# Fitting a minibinder to an acidic strand edge

An exposed β-strand offers backbone hydrogen bonds to any strand that lines up beside it. When acidic side chains surround it, a binder must also accommodate their charge while covering the small nonpolar patches between them. This is the problem posed by our target, a lipoyl-binding domain-containing protein from Enterococcaceae. All structures and outcomes here are computed predictions, and experiments might tell a different story.

Target sequence: MAEELKIIDDLWILKTNEGYKIGLTNEAQDDLGNITFATMPKVGQTLKKGDSLIEVEAEKAVSEFSAPFSGTVLQVNEAAEQNPSTLDDPEQTNAWIAVLTDIDEEELNQL

Starting binder, 65 residues: RRYIVFYDADNPDGFYEYLERIKREKDKERRKRLIERFKRVLSRFKGNPKFDELFKEFEKLLEEQ

A model of the two together, with the target as the first chain:
């Protein structure tokens, strides 16, 4: 089908009508355990590939996940900002972090 | 991902990776945030002798700020 979840470095990427949505895979969730604090990206933030996308403090570990491609943050999962355990949702598409626009297509295609 | 550091009371090695991440950070605001998070996470191991050297290295990093 036209749109499919792509997985890179413990993140999933999904193309949507509004941009590219990025979130935590079930594998990342399993490694971390319950998430107690998250430093989410900010709407309007410009990210380069490799920049810090999200910083996580959790039950089993602390981690930092890098942006898999460059882009501008259009949306942030506000539920996760209010309650970091939103990122623990066993349905991984619910554990989304941000939607990016104005992305570098060449970087994305090289994934 | 840049790193994942598991809380392992028998092995502090991953936390040295975290220290190296802090040393590489050029953005002052982010480095300050990483330091505060490291303080919080490392406090879980206060009194554990396997972490004594790590605490000393962290204190040394703080003195250099």
């Amino acid at each position: 089908m036209a749109e499919e979840l792509k997985i890179i470095d413990d993140l999933w990427i999904l193309k949507t009508n509004e941009g590219y949505k990025i979130g935590l895979t079930n594998e990342a969730q399993d490694d971390l355990g319950n998430i107690t604090f998250a430093t989410m990206p900010k709407v309007g933030q410009t990210l380069k590939k490799g920049d810090s996308l999200i910083e996580v403090e959790a039950e089993k570990a602390v981690s930092e996940f890098s942006a898999p491609f460059s882009g501008t943050v259009l949306q942030v999962n506000e539920a996760a900002e209010q309650n970091p355990s939103t990122l623990d949702d066993p349905e991984q598409t619910n554990a989304w972090i941000a939607v990016l626009t104005d992305i570098d297509e060449e970087e994305l295609n090289q994934l | 991902r840049r790193y994942i550091v598991f809380y392992d009371a028998d092995n502090p090695d991953g936390f040295y990776e975290y220290l190296e991440r802090i040393k590489r950070e050029k953005d002052k605001e982010r480095r300050k945030r990483l330091i505060e998070r490291f303080k919080r996470v490392l406090s879980r191991f206060k009194g554990n002798p396997k972490f004594d050297e790590l605490f000393k290295e962290f204190e040394k990093l703080l003195e250099e700020q």

The binder's first strand and its flanking loops pair with the target backbone from Lys60 to Glu64. Its first helix reaches target Val62 and Glu64, while its second presents arginines to target Glu55 and Glu57. Every substitution is in the binder, and each variant is made from, and compared with, the best design so far.

## Tyr7Leu + Arg33Ile

Tyr7, just past the strand, lies against target residues Glu59 to Val62 and hydrogen-bonds to the target backbone at Ala58 and Ala61. Arg33, in the second helix, touches target Thr39 and forms a salt bridge with Glu55. What do aliphatic replacements do?

Result: The variant performs about the same in silico and is not kept. Leu7 retains the backbone bond to target Lys60, while Ile33 only grazes Glu55. A new hydrogen bond from binder Arg44 to the target's Glu59 backbone may offset the losses.

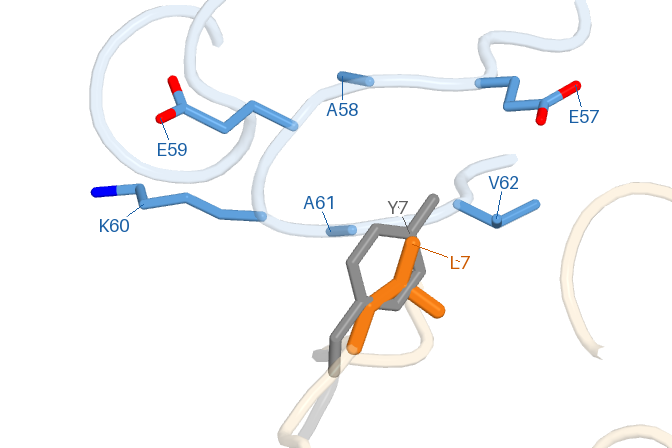
Tyr7Leu with target residues Glu57 to Val62, showing the old side chain in gray, the new one in orange and the target in blue. Throughout, dashed lines are the polar contacts of just the one model drawn; the text follows the consensus of the predictions, so the two can differ.

## Arg37Lys

Arg37, in the second helix, hydrogen-bonds to target Thr39, pairs with Glu55 and rests against Val62. Can lysine do the same job?

Result: This variant underperforms badly in silico, and no reliable bound arrangement emerges. Since the charge is unchanged, arginine's reach and its flat, hydrogen-bonding guanidinium group probably matter.

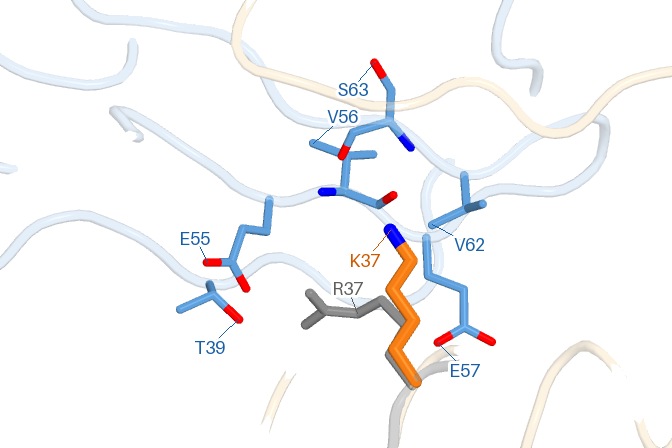
Arg37Lys, laid onto the earlier design's pose, with target Thr39, Glu55, Val56, Glu57, Val62 and Ser63.

## Tyr3Phe

Tyr3, in the strand, lies against target Ser63 and Glu64 and bonds to both through its backbone. What happens without its hydroxyl?

Result: Tyr3Phe outperforms the start in silico and becomes the best design so far. Phe3 keeps the backbone bonds and the contact with target Glu64, while binder Arg40 gains contact with target Phe37. The hydroxyl appears dispensable, though the local contacts do not explain the gain.

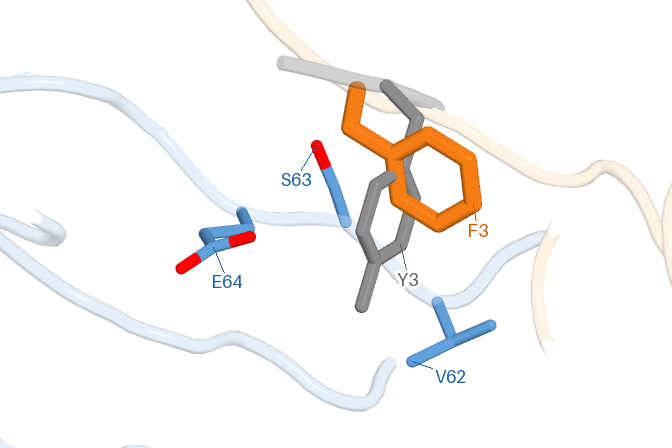
Tyr3Phe with target Val62, Ser63 and Glu64.

## Val5Glu + Arg33Ser

The strand's Val5 shares a backbone hydrogen bond with target Val62, and Arg33 meets target Thr39 and Glu55. How do an acid and a small polar residue fare here?

Result: The pair underperforms by a wide margin in silico, leaving the binder's placement uncertain. Adding a negative charge and removing a positive one probably suits this acidic surface poorly, but neither substitution is tested alone.

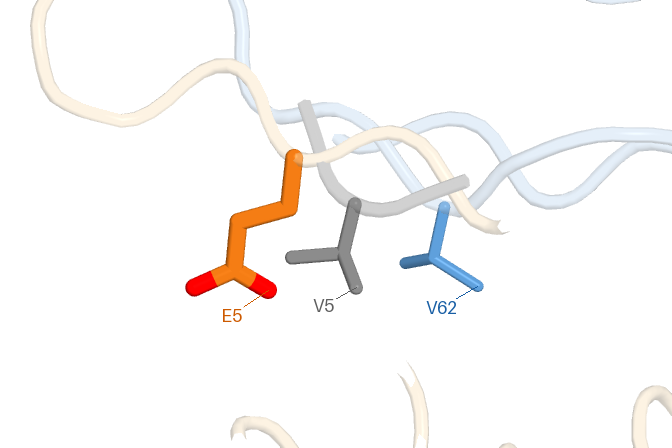
Val5Glu with target Val62.

## Arg2Lys + Tyr7Phe

In the best design so far, Arg2 in the opening loop touches target Phe65 and forms salt bridges with Asp10 and Asp31. Tyr7 bonds to the target backbone at Ala58 and Ala61. What follows from replacing each with a close relative?

Result: In silico, the variant underperforms. Lys2 makes no lasting contact with the target, and Phe7 stays against it but loses the bonds to Ala58 and Ala61. This comparison cannot separate the two effects.

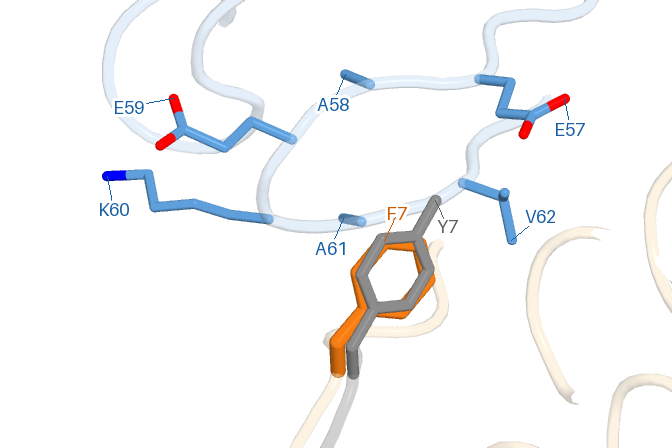
Tyr7Phe with target residues Glu57 to Val62.

## Arg2Lys

Now only Arg2, which spans target Asp10 and Asp31, is replaced. How does lysine do with Tyr7 still present?

Result: It also underperforms in silico. Lys2 holds on to target Asp10 and Phe65 but loses Asp31. Arginine's broader charged group seems better able to span the aspartates, and its loss may account for the previous outcome too.

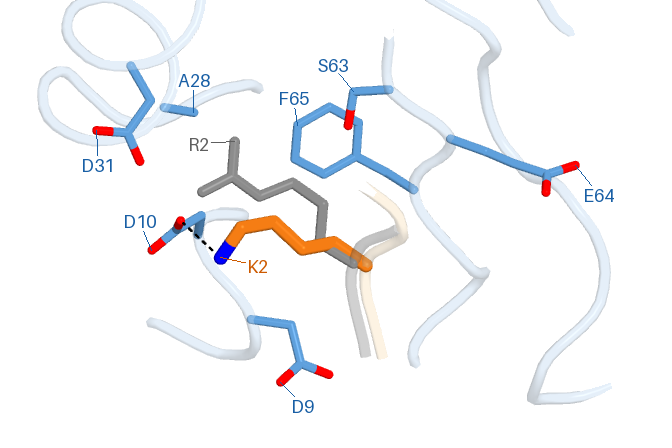
Arg2Lys with nearby target residues, including Asp10, Asp31 and Phe65.

## Phe6Ala + Leu34Arg

Phe6, in the strand, covers target Asp31 and Ala61, while Leu34, in the second helix, hardly reaches target Glu55. What comes of removing a ring and adding a charge?

Result: The combination underperforms in silico. Arg34 forms salt bridges with target Glu55 and Glu64, but Ala6 only brushes Lys60 and Ala61. The lost packing may outweigh the new charge pairs, although the effects are not isolated.

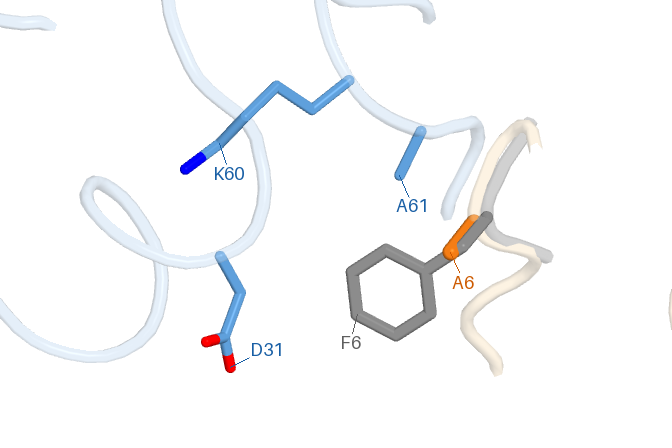
Phe6Ala with target Asp31, Lys60 and Ala61.

## Phe6Asn

Phe6 has both a charged target neighbour, Asp31, and a nonpolar one, Ala61. Does a polar amide suit this spot?

Result: Asparagine underperforms phenylalanine in silico. Like alanine, it makes only faint contact with target Lys60 and Ala61, suggesting that the position needs the ring's broad surface.

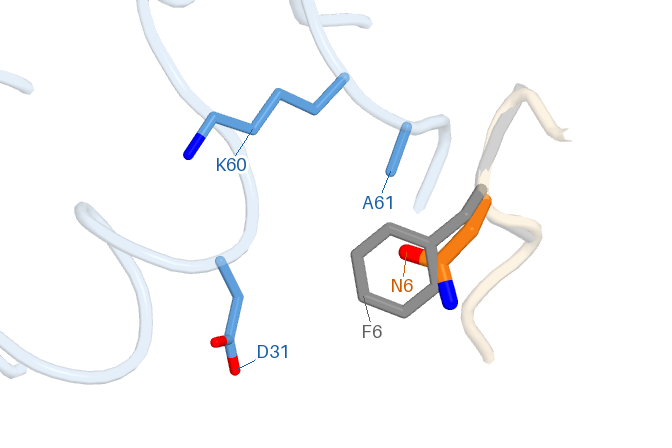
Phe6Asn with target Asp31, Lys60 and Ala61.

## Arg30Asp + Arg44Lys

At opposite ends of the second helix, Arg30 pairs with target Glu55 and Glu64, and Arg44 skims target Ala58 and Glu59. What happens when the first reverses its charge and the second becomes lysine?

Result: Performance in silico is essentially unchanged, and the variant is set aside. Neither new residue keeps a steady hold on the target. Arg30's salt bridges may be expendable because other binder arginines serve the same glutamates.

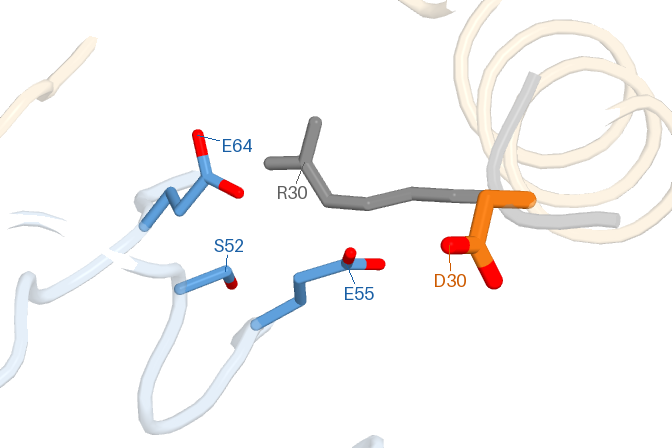
Arg30Asp with target Ser52, Glu55 and Glu64.

## Phe6His + Val41Tyr

Phe6 rests on target Asp31 and Ala61, and Val41, in the second helix, on target Glu57. Does the interface take a more polar ring at one site and a bulkier residue at the other?

Result: The variant underperforms heavily in silico and has no dependable docked position. Poorer packing by His6 or crowding by Tyr41 could be responsible, but there are no reliable contacts to judge from.

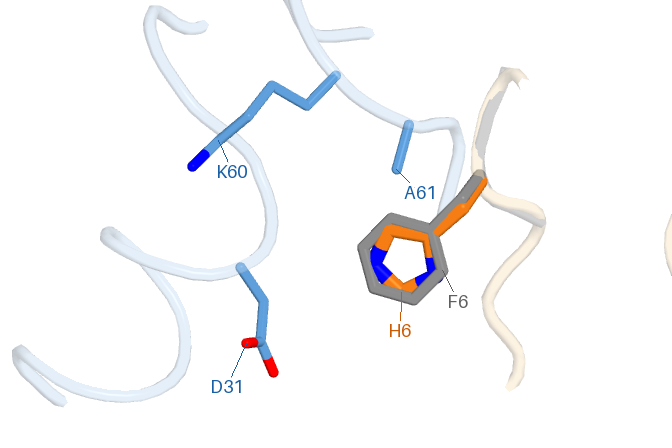
Phe6His with target Asp31, Lys60 and Ala61.

## Tyr7Leu

Tyr7 spreads across target residues Ala58 to Val62, hydrogen-bonding to their backbone. What does leucine do on its own?

Result: It roughly matches the best design so far in silico, so Tyr7 stays. Leu7 touches target Lys60 and Ala61 and preserves the backbone bond to Lys60. Tyrosine's additional contacts apparently bring little net benefit.

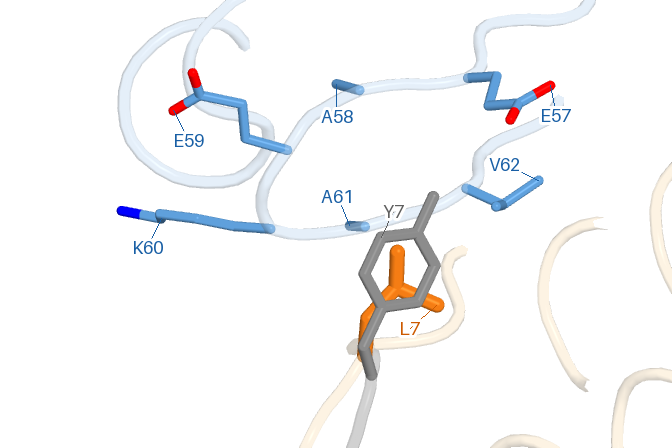
Tyr7Leu with target residues Glu57 to Val62.

## Ile4Trp

Ile4 sits in the strand against target Ala61 and Ser63. What does a much larger side chain bring?

Result: Tryptophan underperforms sharply in silico. It hydrogen-bonds to target Asp10 and touches Ala28, Asp31, Leu32, Ser63 and Phe65, but binder Arg2 loses its salt bridge to target Asp31. The ring may intrude on Arg2's space, a reminder that more contact need not mean stronger predicted binding.

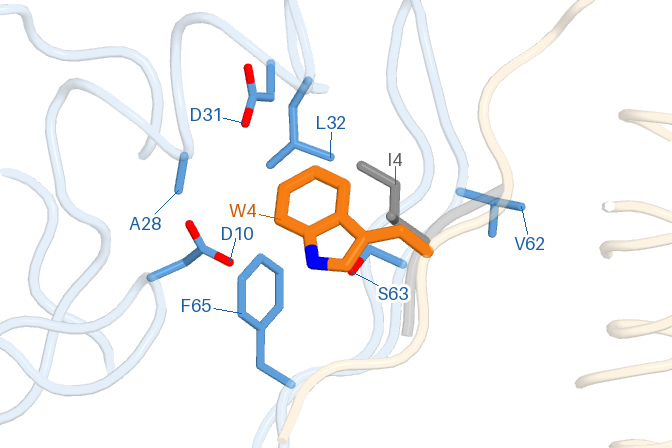
Ile4Trp with target Asp10, Ala28, Asp31, Leu32, Val62, Ser63 and Phe65.

## Arg21Met

Arg21 reaches from the first helix to form a salt bridge with target Glu64. Can a long, neutral side chain serve here?

Result: The variant underperforms in silico. Met21 scarcely meets target Glu64, so the charge pair probably helps secure this helix.

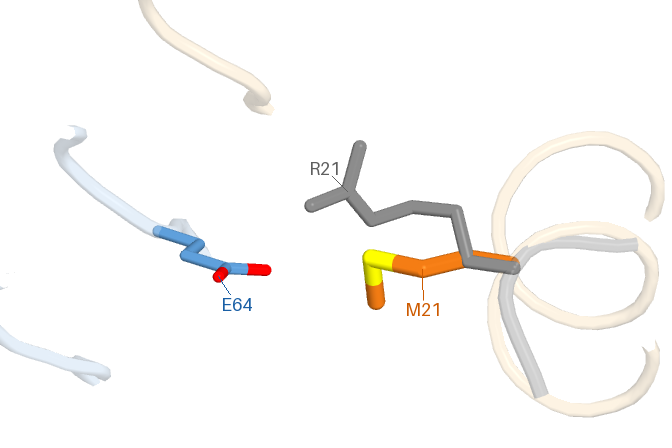
Arg21Met with target Glu64.

## Phe3Thr

Phe3 lies against target Glu64, and its backbone bonds to Ser63 and Glu64. How does threonine, a common strand residue, compare?

Result: Threonine underperforms greatly in silico, with no trustworthy placement of the binder. Both tyrosine and phenylalanine support a bound structure, so a ring here probably steadies the interface or the binder's own fold.

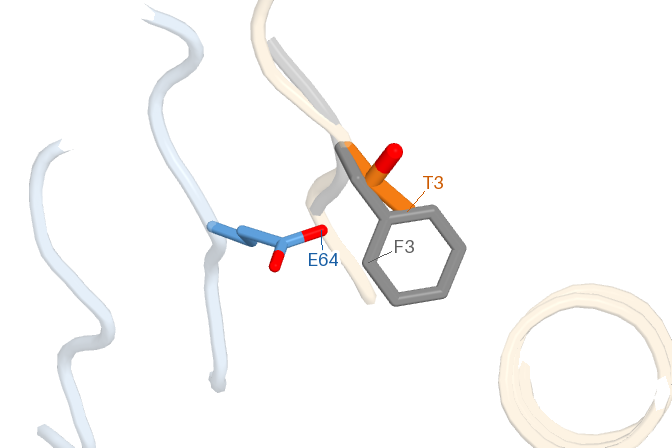
Phe3Thr with target Glu64.

## Tyr7Leu + Leu34Gln

Tyr7 covers target residues Ala58 to Val62, while Leu34 makes only glancing contact with target Glu55. What happens when leucine at position 7 accompanies an amide at position 34?

Result: The pair outperforms by a large margin in silico and becomes the best design so far. Gln34 hydrogen-bonds to target Glu55, and Leu7 keeps the backbone bond to Lys60. Binder Val41 also gains contact with target Val62, and binder Arg44 bonds to the target's Glu59 backbone.

Because Tyr7Leu alone changes little, Gln34 appears to make the difference, plausibly by giving the carboxylate a hydrogen-bond donor. Whether it needs Leu7 is untested.

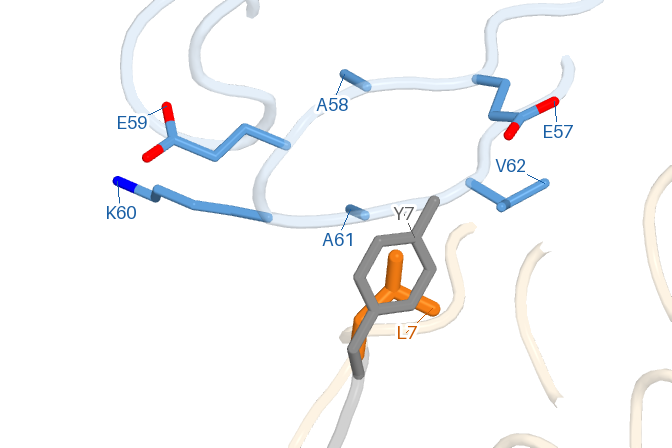
Tyr7Leu with target residues Glu57 to Val62.

## Gln34Phe

Gln34 now donates a hydrogen bond to target Glu55. How does an aromatic ring fare in its place?

Result: Phenylalanine underperforms glutamine in silico. It rests against target Glu55 without hydrogen bonding, and target Val62 gains contact with binder Val5 while losing binder Val41. A nonpolar ring is probably a poorer neighbour for the carboxylate.

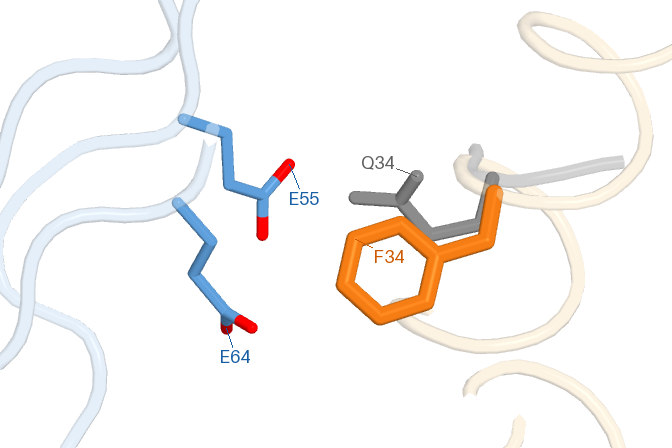
Gln34Phe with target Glu55 and Glu64.

## The resulting design

The overall best design carries Tyr3Phe + Tyr7Leu + Leu34Gln. It far outperforms the start in silico, and its interface is predicted with confidence.

Final sequence: RRFIVFLDADNPDGFYEYLERIKREKDKERRKRQIERFKRVLSRFKGNPKFDELFKEFEKLLEEQ

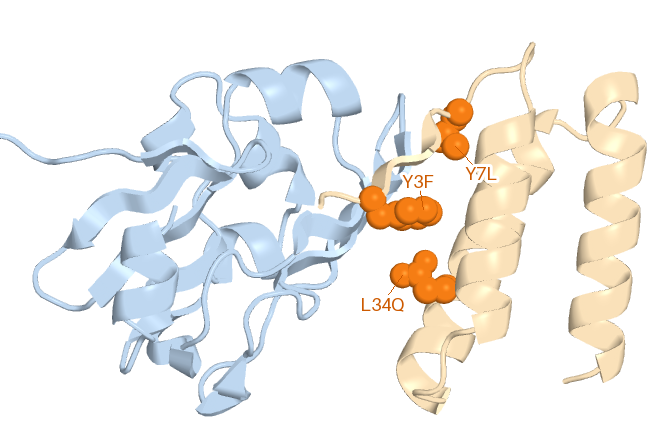
The final complex, with the target in pale blue, the binder in pale orange and the side chains that differ from the start as orange spheres.

## What this target wants from a binder

The predictions favor a binder strand paired with target Lys60 to Glu64, carrying phenylalanine at positions 3 and 6 and moderately sized nonpolar residues, Ile4 and Val5, between them. Position 7 accepts tyrosine or leucine, both of which keep the backbone pairing.

Around that strand, they favor well-placed partners for the target's acids: binder Arg2 for target Asp10 and Asp31, binder Arg21 for target Glu64, and binder Arg37 for target Glu55 and Glu57. At binder position 34, glutamine supplies a neutral donor for target Glu55. Binder Arg30, Arg33 and Arg44 appear more tolerant, although they are changed only in combinations.

The predictions argue against lysine at binder position 2 or 37, removing the charge at 21, small side chains at 3 or 6, tryptophan at 4 and a nonpolar residue at 34. An acid at 5, histidine at 6 and a bulky ring at 41 are also suspect, though that evidence comes only from paired substitutions.